Q: A tryptophan sits on a strand at the site of interest in this target, a cupin domain-containing protein from Caulobacteraceae.

The target is: MTMIALKAGVAVPELTAWGSPETMGGATLEGDVQISGRTLLGTGRSRQSAGWYAATKGRFRLVYPFQEYATLIEGSLSLTDEATGETVWFEPGDSWIIPKGTPMIWEIHDERAVKHFMVSFDDL

The starting binder, a nanobody, is: EVQLVESGGGLVEAGGSLRLSCVASGLNFEVRNMAWFRQVPGQEREFVSHIDSDDGDTYYADSVKGRFTISRDNAKNAMYLQMNELKPDDTAVYYCAAAKVPLLGTEYEEDFGFWGQGTQVTVSS

Predicted complex (target, then binder):
Amino acid sequence: MTMIALKAGVAVPELTAWGSPETMGGATLEGDVQISGRTLLGTGRSRQSAGWYAATKGRFRLVYPFQEYATLIEGSLSLTDEATGETVWFEPGDSWIIPKGTPMIWEIHDERAVKHFMVSFDDL
Amino acid sequence: EVQLVESGGGLVEAGGSLRLSCVASGLNFEVRNMAWFRQVPGQEREFVSHIDSDDGDTYYADSVKGRFTISRDNAKNAMYLQMNELKPDDTAVYYCAAAKVPLLGTEYEEDFGFWGQGTQVTVSS
């Protein structure tokens, strides 16, 4: 098992099309959001994974199906916690933690937002 | 719109075989972990088998291991369950399921967000 470095400033790798918010358990609110990604760790029987995720310009709703820690790598993103009504803006280098079950709205303001993520279906 | 449609259920004598099919539409099938669950009325759904999308690795509940074989055909957006040496205890409604999140999803019902309507399998003694 070898360290995987996620360094600032490296190019976003080739990403696989993952679909739309609807195929990820969410709902598109505005635009034509297309989601892509690349898993670096966690497949098969894993309850956790880590990797790359990108979403194109638009807005979508998602009740988070897992715990997430993530860092924004590219783009301008705002996240709204629908339980509290609070909206927070993120720029590259900013991170967030979202508990499983949180009703979130994603808004991607540039052509796309790219994040590094770590998620778990289990309690942390 | 995501749809999962099962087929292939029916009545079979103990010791017999059936092959279930599940055809998916409205999602990128090749990145989805897929599973079969089954349910006897009045009981919770029970995990049967899982096939992951990444390397096609398969996993089985102990009660079906060696008798059931899960497979997938990404070109047809289809998953299959070959059921051999059927026993009366295999009688249930069998459900096709697709994971909520690409490349994730295991044996837990909560990992799956898309479900077919089910197909009845009845094994007579």
């Amino acid at each position: 098992m070898t360290m995987i470095a996620l360094k600032a400033g490296v190019a976003v790798p080739e990403l696989t099309a993952w679909g739309s918010p609807e195929t990820m358990g969410g709902a598109t609110l505005e635009g034509d959001v297309q989601i892509s990604g690349r898993t670096l760790l966690g497949t098969g029987r894993s309850r956790q994974s880590a990797g790359w995720y990108a979403a194109t310009k638009g807005r979508f709703r998602l009740v988070y199906p897992f715990q997430e820690y993530a860092t924004l790598i590219e783009g301008s993103l705002s996240l709204t916690d629908e339980a509290t009504g609070e909206t927070v803006w993120f720029e590259p280098g900013d991170s967030w933690i979202i508990p499983k079950g949180t009703p979130m709205i994603w808004e991607i303001h540039d052509e796309r937002a790219v994040k590094h993520f770590m998620v778990s279906f289990d309690d942390l | 719109e995501v749809q999962l449609v099962e087929s292939g259920g029916g009545l079979v004598e103990a010791g017999g075989s059936l092959r279930l099919s599940c055809v998916a539409s409205g999602l990128n099938f090749e990145v989805r972990n897929m599973a079969w669950f089954r349910q006897v009325p009045g009981q919770e759904r029970e995990f049967v088998s899982h096939i992951d999308s990444d390397d096609g690795d398969t996993y089985y509940a102990d009660s079906v291991k060696g008798r059931f074989t899960i497979s997938r055909d990404n070109a047809k957006n289809a998953m299959y369950l070959q059921m051999n040496e059927l026993k009366p205890d295999d009688t249930a409604v069998y459900y096709c399921a697709a994971a909520k999140v690409p490349l994730l999803g295991t044996e837990y019902e909560e990992d799956f967000g898309f479900w077919g309507q089910g197909t009845q399998v009845t094994v007579s003694s």

What kind of evidence is there?

A: All structures and binding outcomes here come from computation, not measurement.

Q: After G26→S in the nanobody's CDR1, does it bind more or less avidly?

A: Apparently neither; predicted binding is about the same. Neither version has a reliable placement on the target, so there are no contacts to interpret. The starting design remains the baseline.

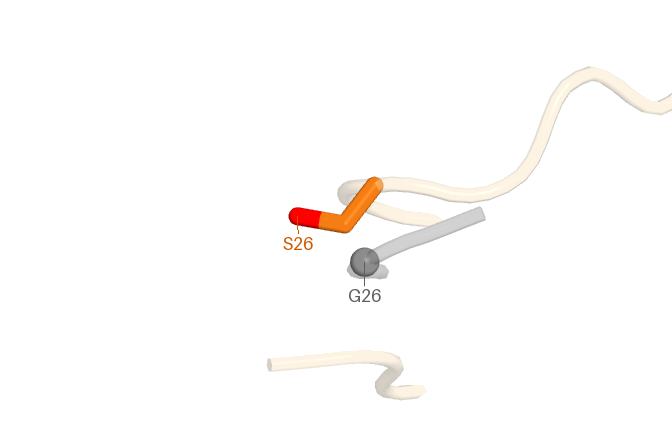
G26→S, with no target residue near enough to draw; close-ups show old side chains gray, new ones orange and target residues blue. Each close-up shows one of several predicted models, with close polar atoms joined by dashes; a bond that most other predictions lack is treated as absent in the text.

Q: Does the L103→Q variant, in CDR3, bind less or more avidly than the baseline?

A: More avidly, by prediction. The nanobody now takes a definite position, with Q103 hydrogen-bonding to target T39 on a strand. Leucine cannot make that bond, so the amide may help anchor the loop. This becomes the baseline.

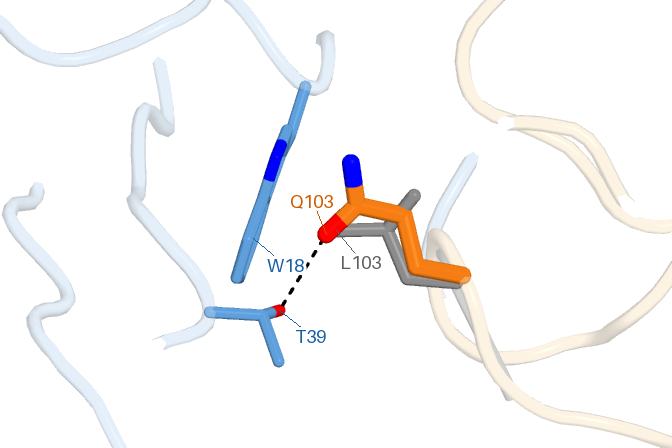
L103→Q with target W18 and T39.

Q: What do G26→S and, in CDR3, D111→N do to binding?

A: They greatly weaken predicted binding, and the placement becomes uncertain. G26 only grazes target T23, whereas D111 forms a salt bridge with target R47 and rests against target F121. Losing the negative charge is the likelier cause, though it is not isolated.

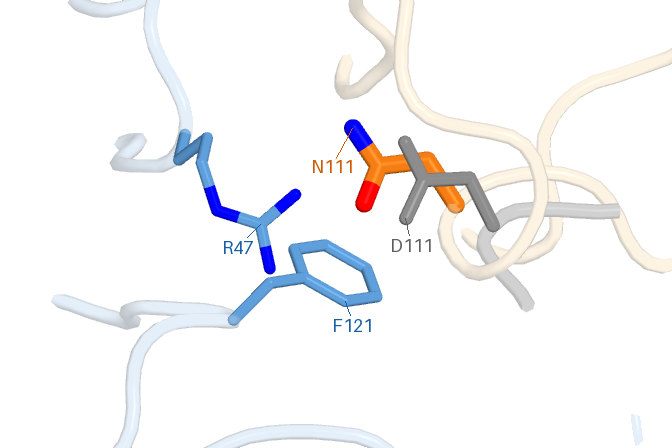
D111→N with target R47 and F121.

Q: Does N28→R in CDR1, with D111→R, favour or disfavour binding?

A: The pair strongly disfavours modelled binding, leaving no dependable arrangement. In the baseline, N28 hydrogen-bonds to the backbone of target A17. Arginine may disrupt that bond, while at 111 it would presumably repel target R47.

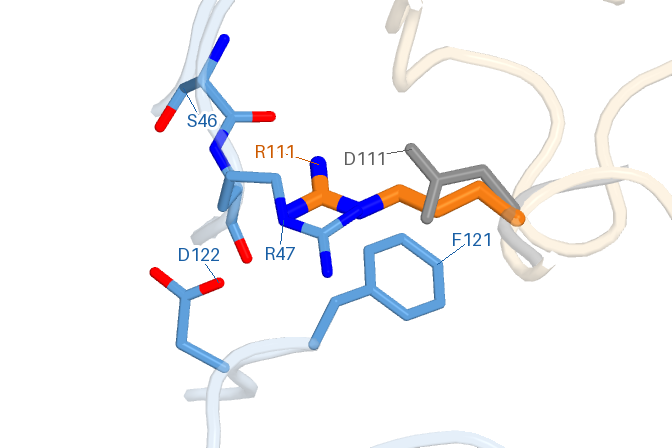
D111→R, overlaid on the baseline's pose, with target S46, R47, F121 and D122.

Q: With H50→T in CDR2 and G105→V in CDR3, is affinity gained or lost?

A: Predicted affinity is lost, along with a trustworthy placement. H50 brushes target G44 and R45, and G105 brushes target G44 and F121. Such faint contacts explain little, though valine might crowd or stiffen the loop.

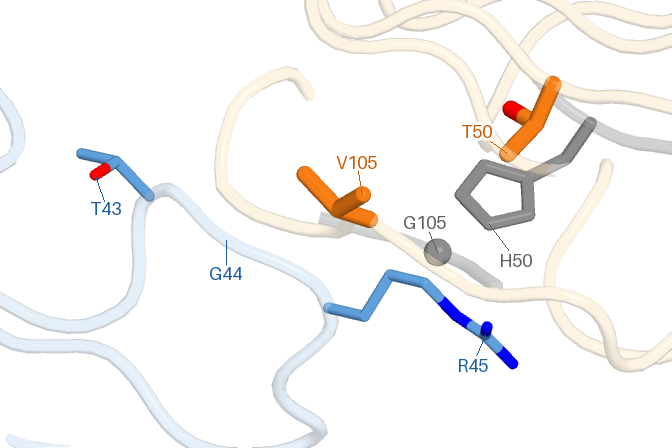
G105→V and H50→T with target T43, G44 and R45.

Q: Do L104→V and F114→Y, both in CDR3, improve or worsen binding?

A: Neither; the prediction looks neutral. The shorter V104 keeps leucine's contact with target F121 but loses target Q48. Position 114 trades packing against target T23 for hydrogen bonds to the target backbone at E22, T23 and G25. These effects may offset each other, and neither mutation is kept.

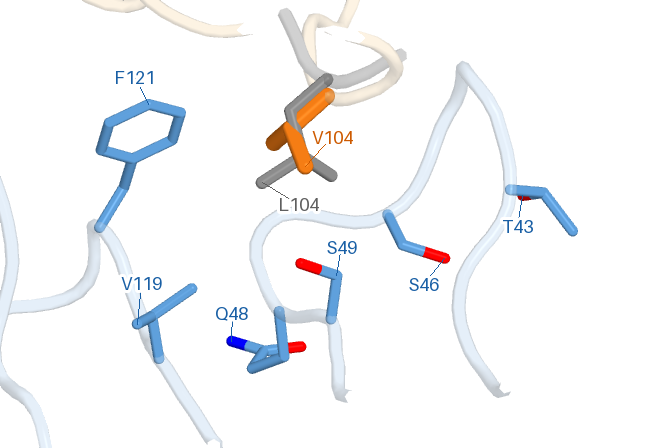
L104→V with target residues including Q48 and F121.

Q: After Q103→N and F114→R, is binding more or less avid?

A: Less avid, the model suggests, with no settled position. Asparagine may be too short to preserve the bond to target T39, and arginine may poorly replace the ring lying against target T23. Either could be responsible.

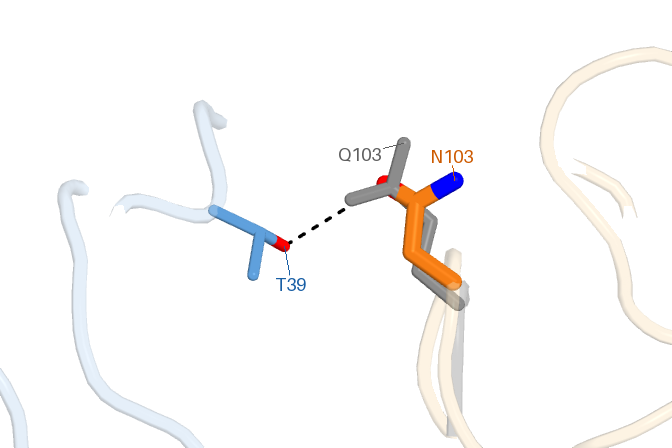
Q103→N with target T39.

Q: Does the CDR3 variant with P102→M and Q103→H bind less or more avidly?

A: Less avidly in the model, which cannot place it reliably. P102 nestles against target W18 and M24, and methionine gives up its compact, rigid ring. Histidine may also fail to reproduce glutamine's bond to target T39.

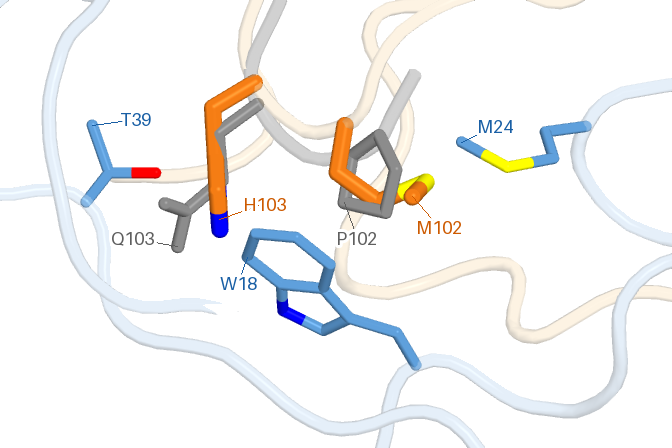
Q103→H and P102→M with target W18, M24 and T39.

Q: What do A99→P and K100→Y, in CDR3, do to binding?

A: They greatly strengthen predicted binding. K100 merely skims target T23, M24 and P65, while Y100 lies against target G25, P65 and F121, a largely nonpolar patch that plausibly suits a ring. Position 99 has no consistent target contact before or after, though proline could shape the loop. Binder V31 loses contact with target W18, but both mutations enter the baseline.

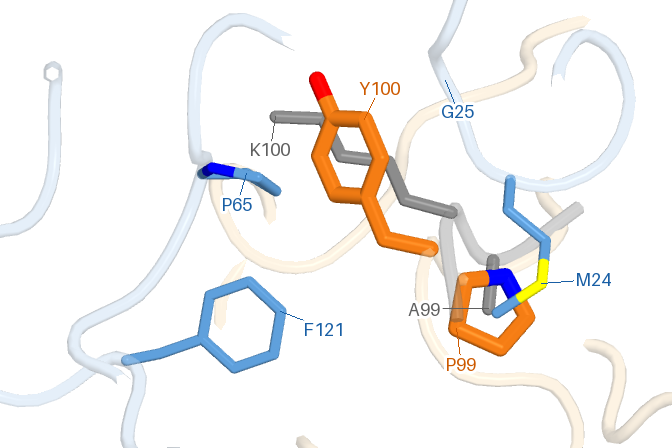
K100→Y and A99→P with target M24, G25, P65 and F121.

Q: Does Y59→S in CDR2, with P102→A, favour or disfavour binding?

A: It heavily disfavours computed binding. Position 59 keeps target R45 but loses target G44, and position 102 keeps target W18 but loses target M24. Both smaller side chains seem to cover less of the surface.

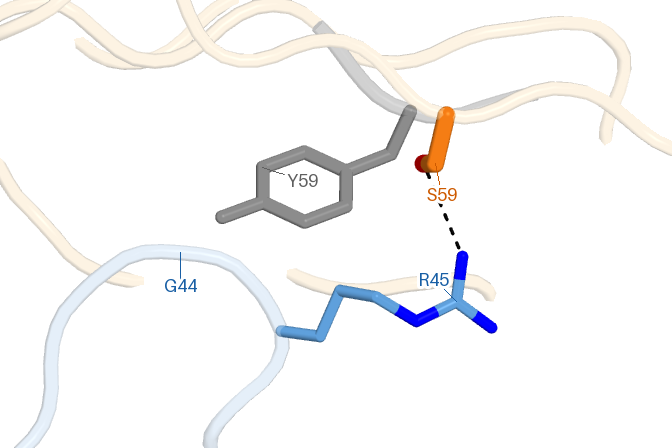
Y59→S with target G44 and R45.

Q: Does the Y100→A variant gain or lose affinity?

A: It loses a great deal of predicted affinity. The ring's packing against target G25, P65 and F121 gives way to glancing contacts with target T23, M24 and G25, and binder V101 loses target F121. This single mutation indicates that the tyrosine matters even with P99 present.

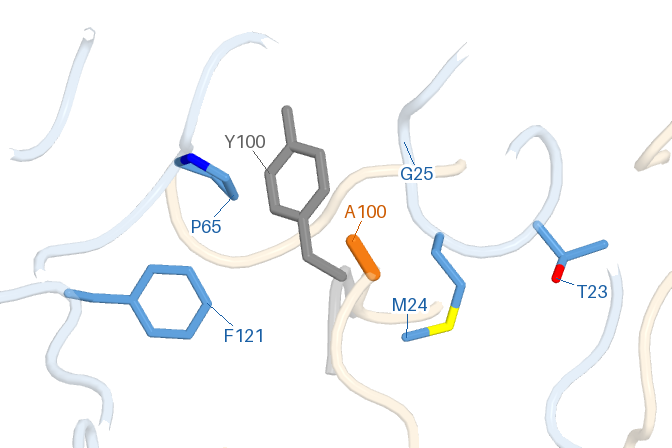
Y100→A with target T23, M24, G25, P65 and F121.

Q: Does R32→Y in CDR1 improve or worsen binding?

A: It sharply worsens modelled binding. Both residues hydrogen-bond to the backbone of target T23, so the local contacts do not explain the drop. Elsewhere, binder Y59 loses target G44, perhaps reflecting a wider shift.

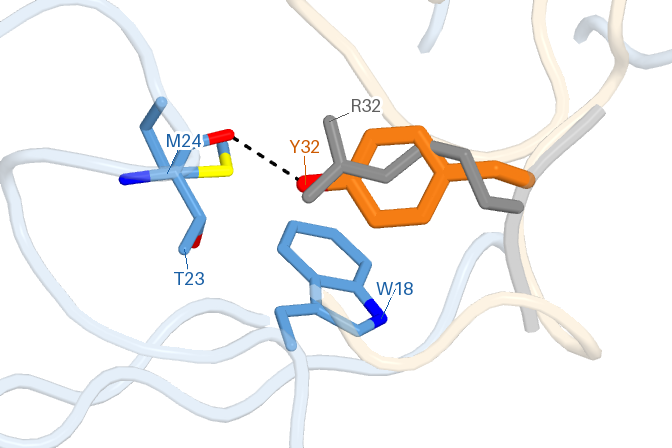
R32→Y with target W18, T23 and M24.

Q: After G26→S and L104→F, does the nanobody bind more or less avidly?

A: Far less avidly, by prediction. Position 26 still grazes target T23. F104 keeps leucine's contacts with target S46, R47, Q48 and F121 and adds target S49. However, binder N28, Y59 and V101 lose their respective contacts with target A17, G44 and F121. The bulky ring may gain locally while displacing the rest of the interface.

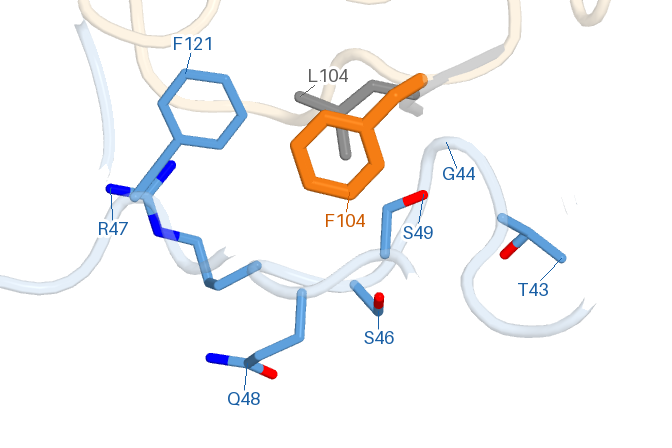
L104→F with target residues including S46, R47, Q48, S49 and F121.

Q: Does the H50→E variant bind less or more avidly than the baseline?

A: About equally, in the model. H50 rests against target G44, while glutamate finds no lasting partner, so that contact seems dispensable here. The baseline keeps histidine.

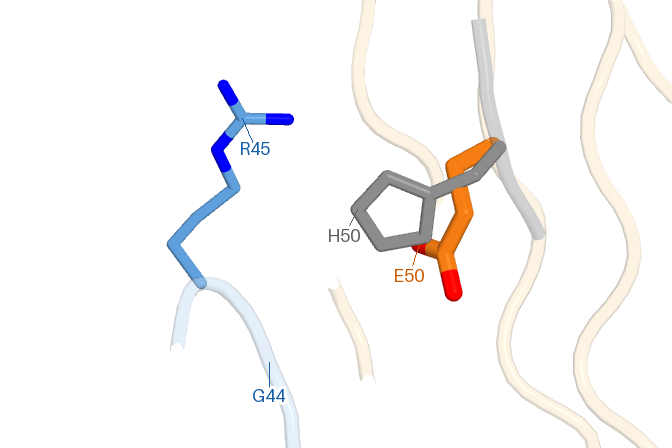
H50→E with target G44 and R45.

Q: What do R32→S and Y100→R do to binding?

A: They severely weaken predicted binding, and no clear placement survives. Serine may not reach the backbone of target T23 as R32 does. Arginine at 100, like the original lysine, probably suits target P65 and F121 less well than tyrosine.

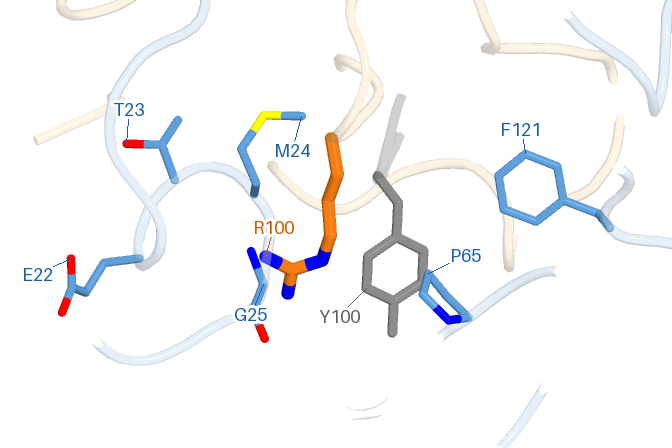
Y100→R with target residues including G25, P65 and F121.

Q: Do V101→I and L104→D, in CDR3, favour or disfavour binding?

A: They favour computed binding. V101 contacts target F66 and F121, whereas the larger I101 contacts target W18 and F66. D104 exchanges leucine's packing against target S46, R47, Q48 and F121 for a hydrogen bond to target S49. Binder Q103 gains contact with target T43 and a backbone-to-backbone hydrogen bond with target G44, which binder Y59 no longer packs against. The loop may be better seated, though neither mutation can take sole credit. Both join the baseline.

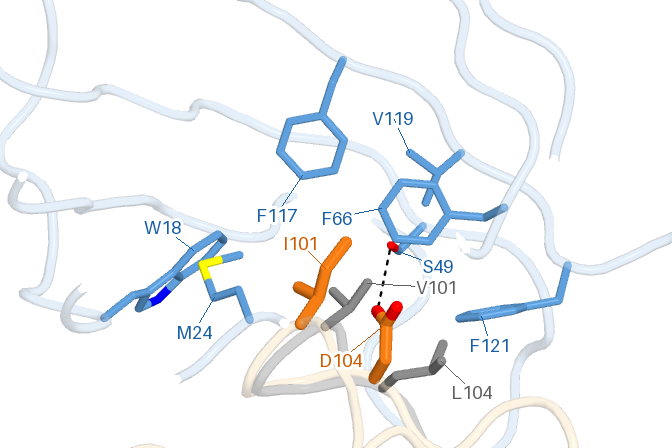
V101→I and L104→D with target residues including W18, S49, F66 and F121.

Q: With I101→F and T106→I, in CDR3, is affinity gained or lost?

A: Much predicted affinity is lost. F101 keeps target F66 but swaps target W18 for M24 and V119, while position 106 moves from target S46 and R47 to G44. Binder R32 gains packing against target T23, but Q103 loses its packing against target T39 and T43 and its backbone bond to target G44. The added bulk may unseat CDR3.

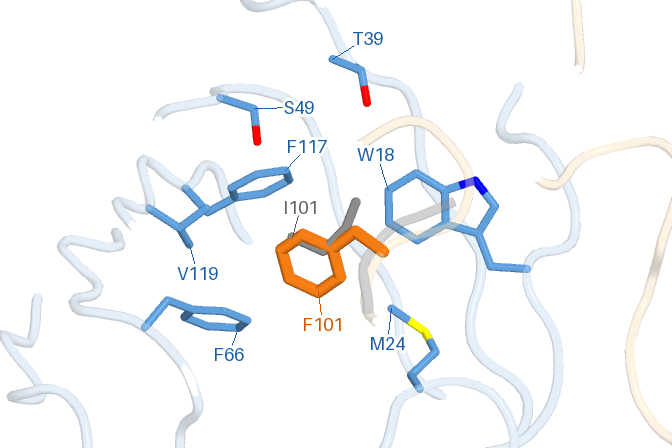
I101→F with target residues including W18, M24, F66 and V119.

Q: Does T106→S improve or worsen binding?

A: It improves predicted binding and is kept. Threonine presses against target S46 and R47, while serine only brushes these and target G44. Meanwhile, binder H50 gains a hydrogen bond to the backbone of target G44, and I101 reaches target F117. Removing a methyl group may let neighbouring parts settle closer.

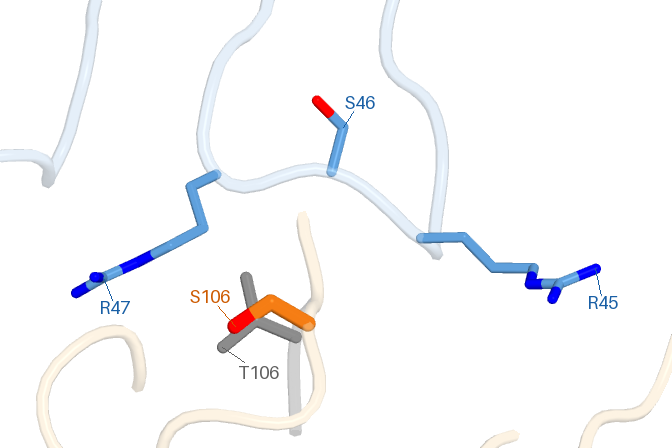
T106→S with target R45, S46 and R47.

Q: Which design is best overall?

A: This last variant, carrying A99→P, K100→Y, V101→I, L103→Q, L104→D and T106→S. It has a confidently modelled interface and is predicted to bind far better than the start.

Its sequence is: EVQLVESGGGLVEAGGSLRLSCVASGLNFEVRNMAWFRQVPGQEREFVSHIDSDDGDTYYADSVKGRFTISRDNAKNAMYLQMNELKPDDTAVYYCAAPYIPQDGSEYEEDFGFWGQGTQVTVSS

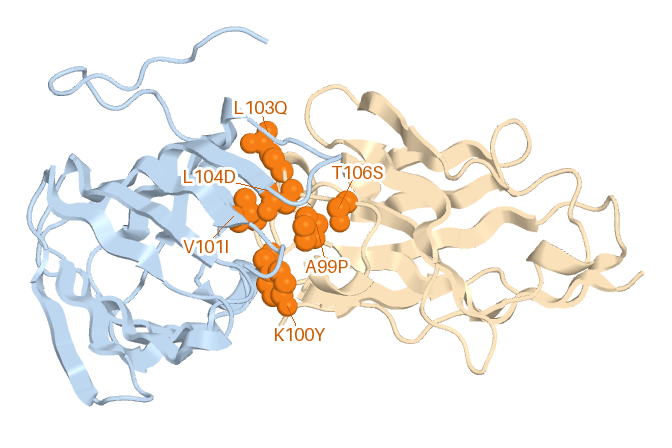
The final complex, with the target pale blue, the binder pale orange and side chains differing from the start as orange spheres.

Q: What does this target want from a binder?

A: The predictions favour a CDR3 that fits the target's nonpolar patch: tyrosine at 100 against target P65 and F121, a medium-sized aliphatic residue at 101 against target W18, F66 and F117, and proline at 102 against target W18.

Around that patch, they favour polar partners: glutamine at 103 for target T39, aspartate at 104 for target S49, and acidic residues at 110 and 111 for target R47. Small residues suit 105 and 106, where G105 bonds backbone to backbone with target R45 and S46. In support, binder N28 and R32 hydrogen-bond to the target backbone at A17 and T23, and F114 covers target T23 and M24.

They disfavour replacing binder Y100 with alanine or R32 with tyrosine. Less certainly, since these mutations come in pairs, they disfavour phenylalanine at 101 or 104, extra bulk at 105 or 106, smaller residues at 59 or 102, and loss of the negative charge at 111.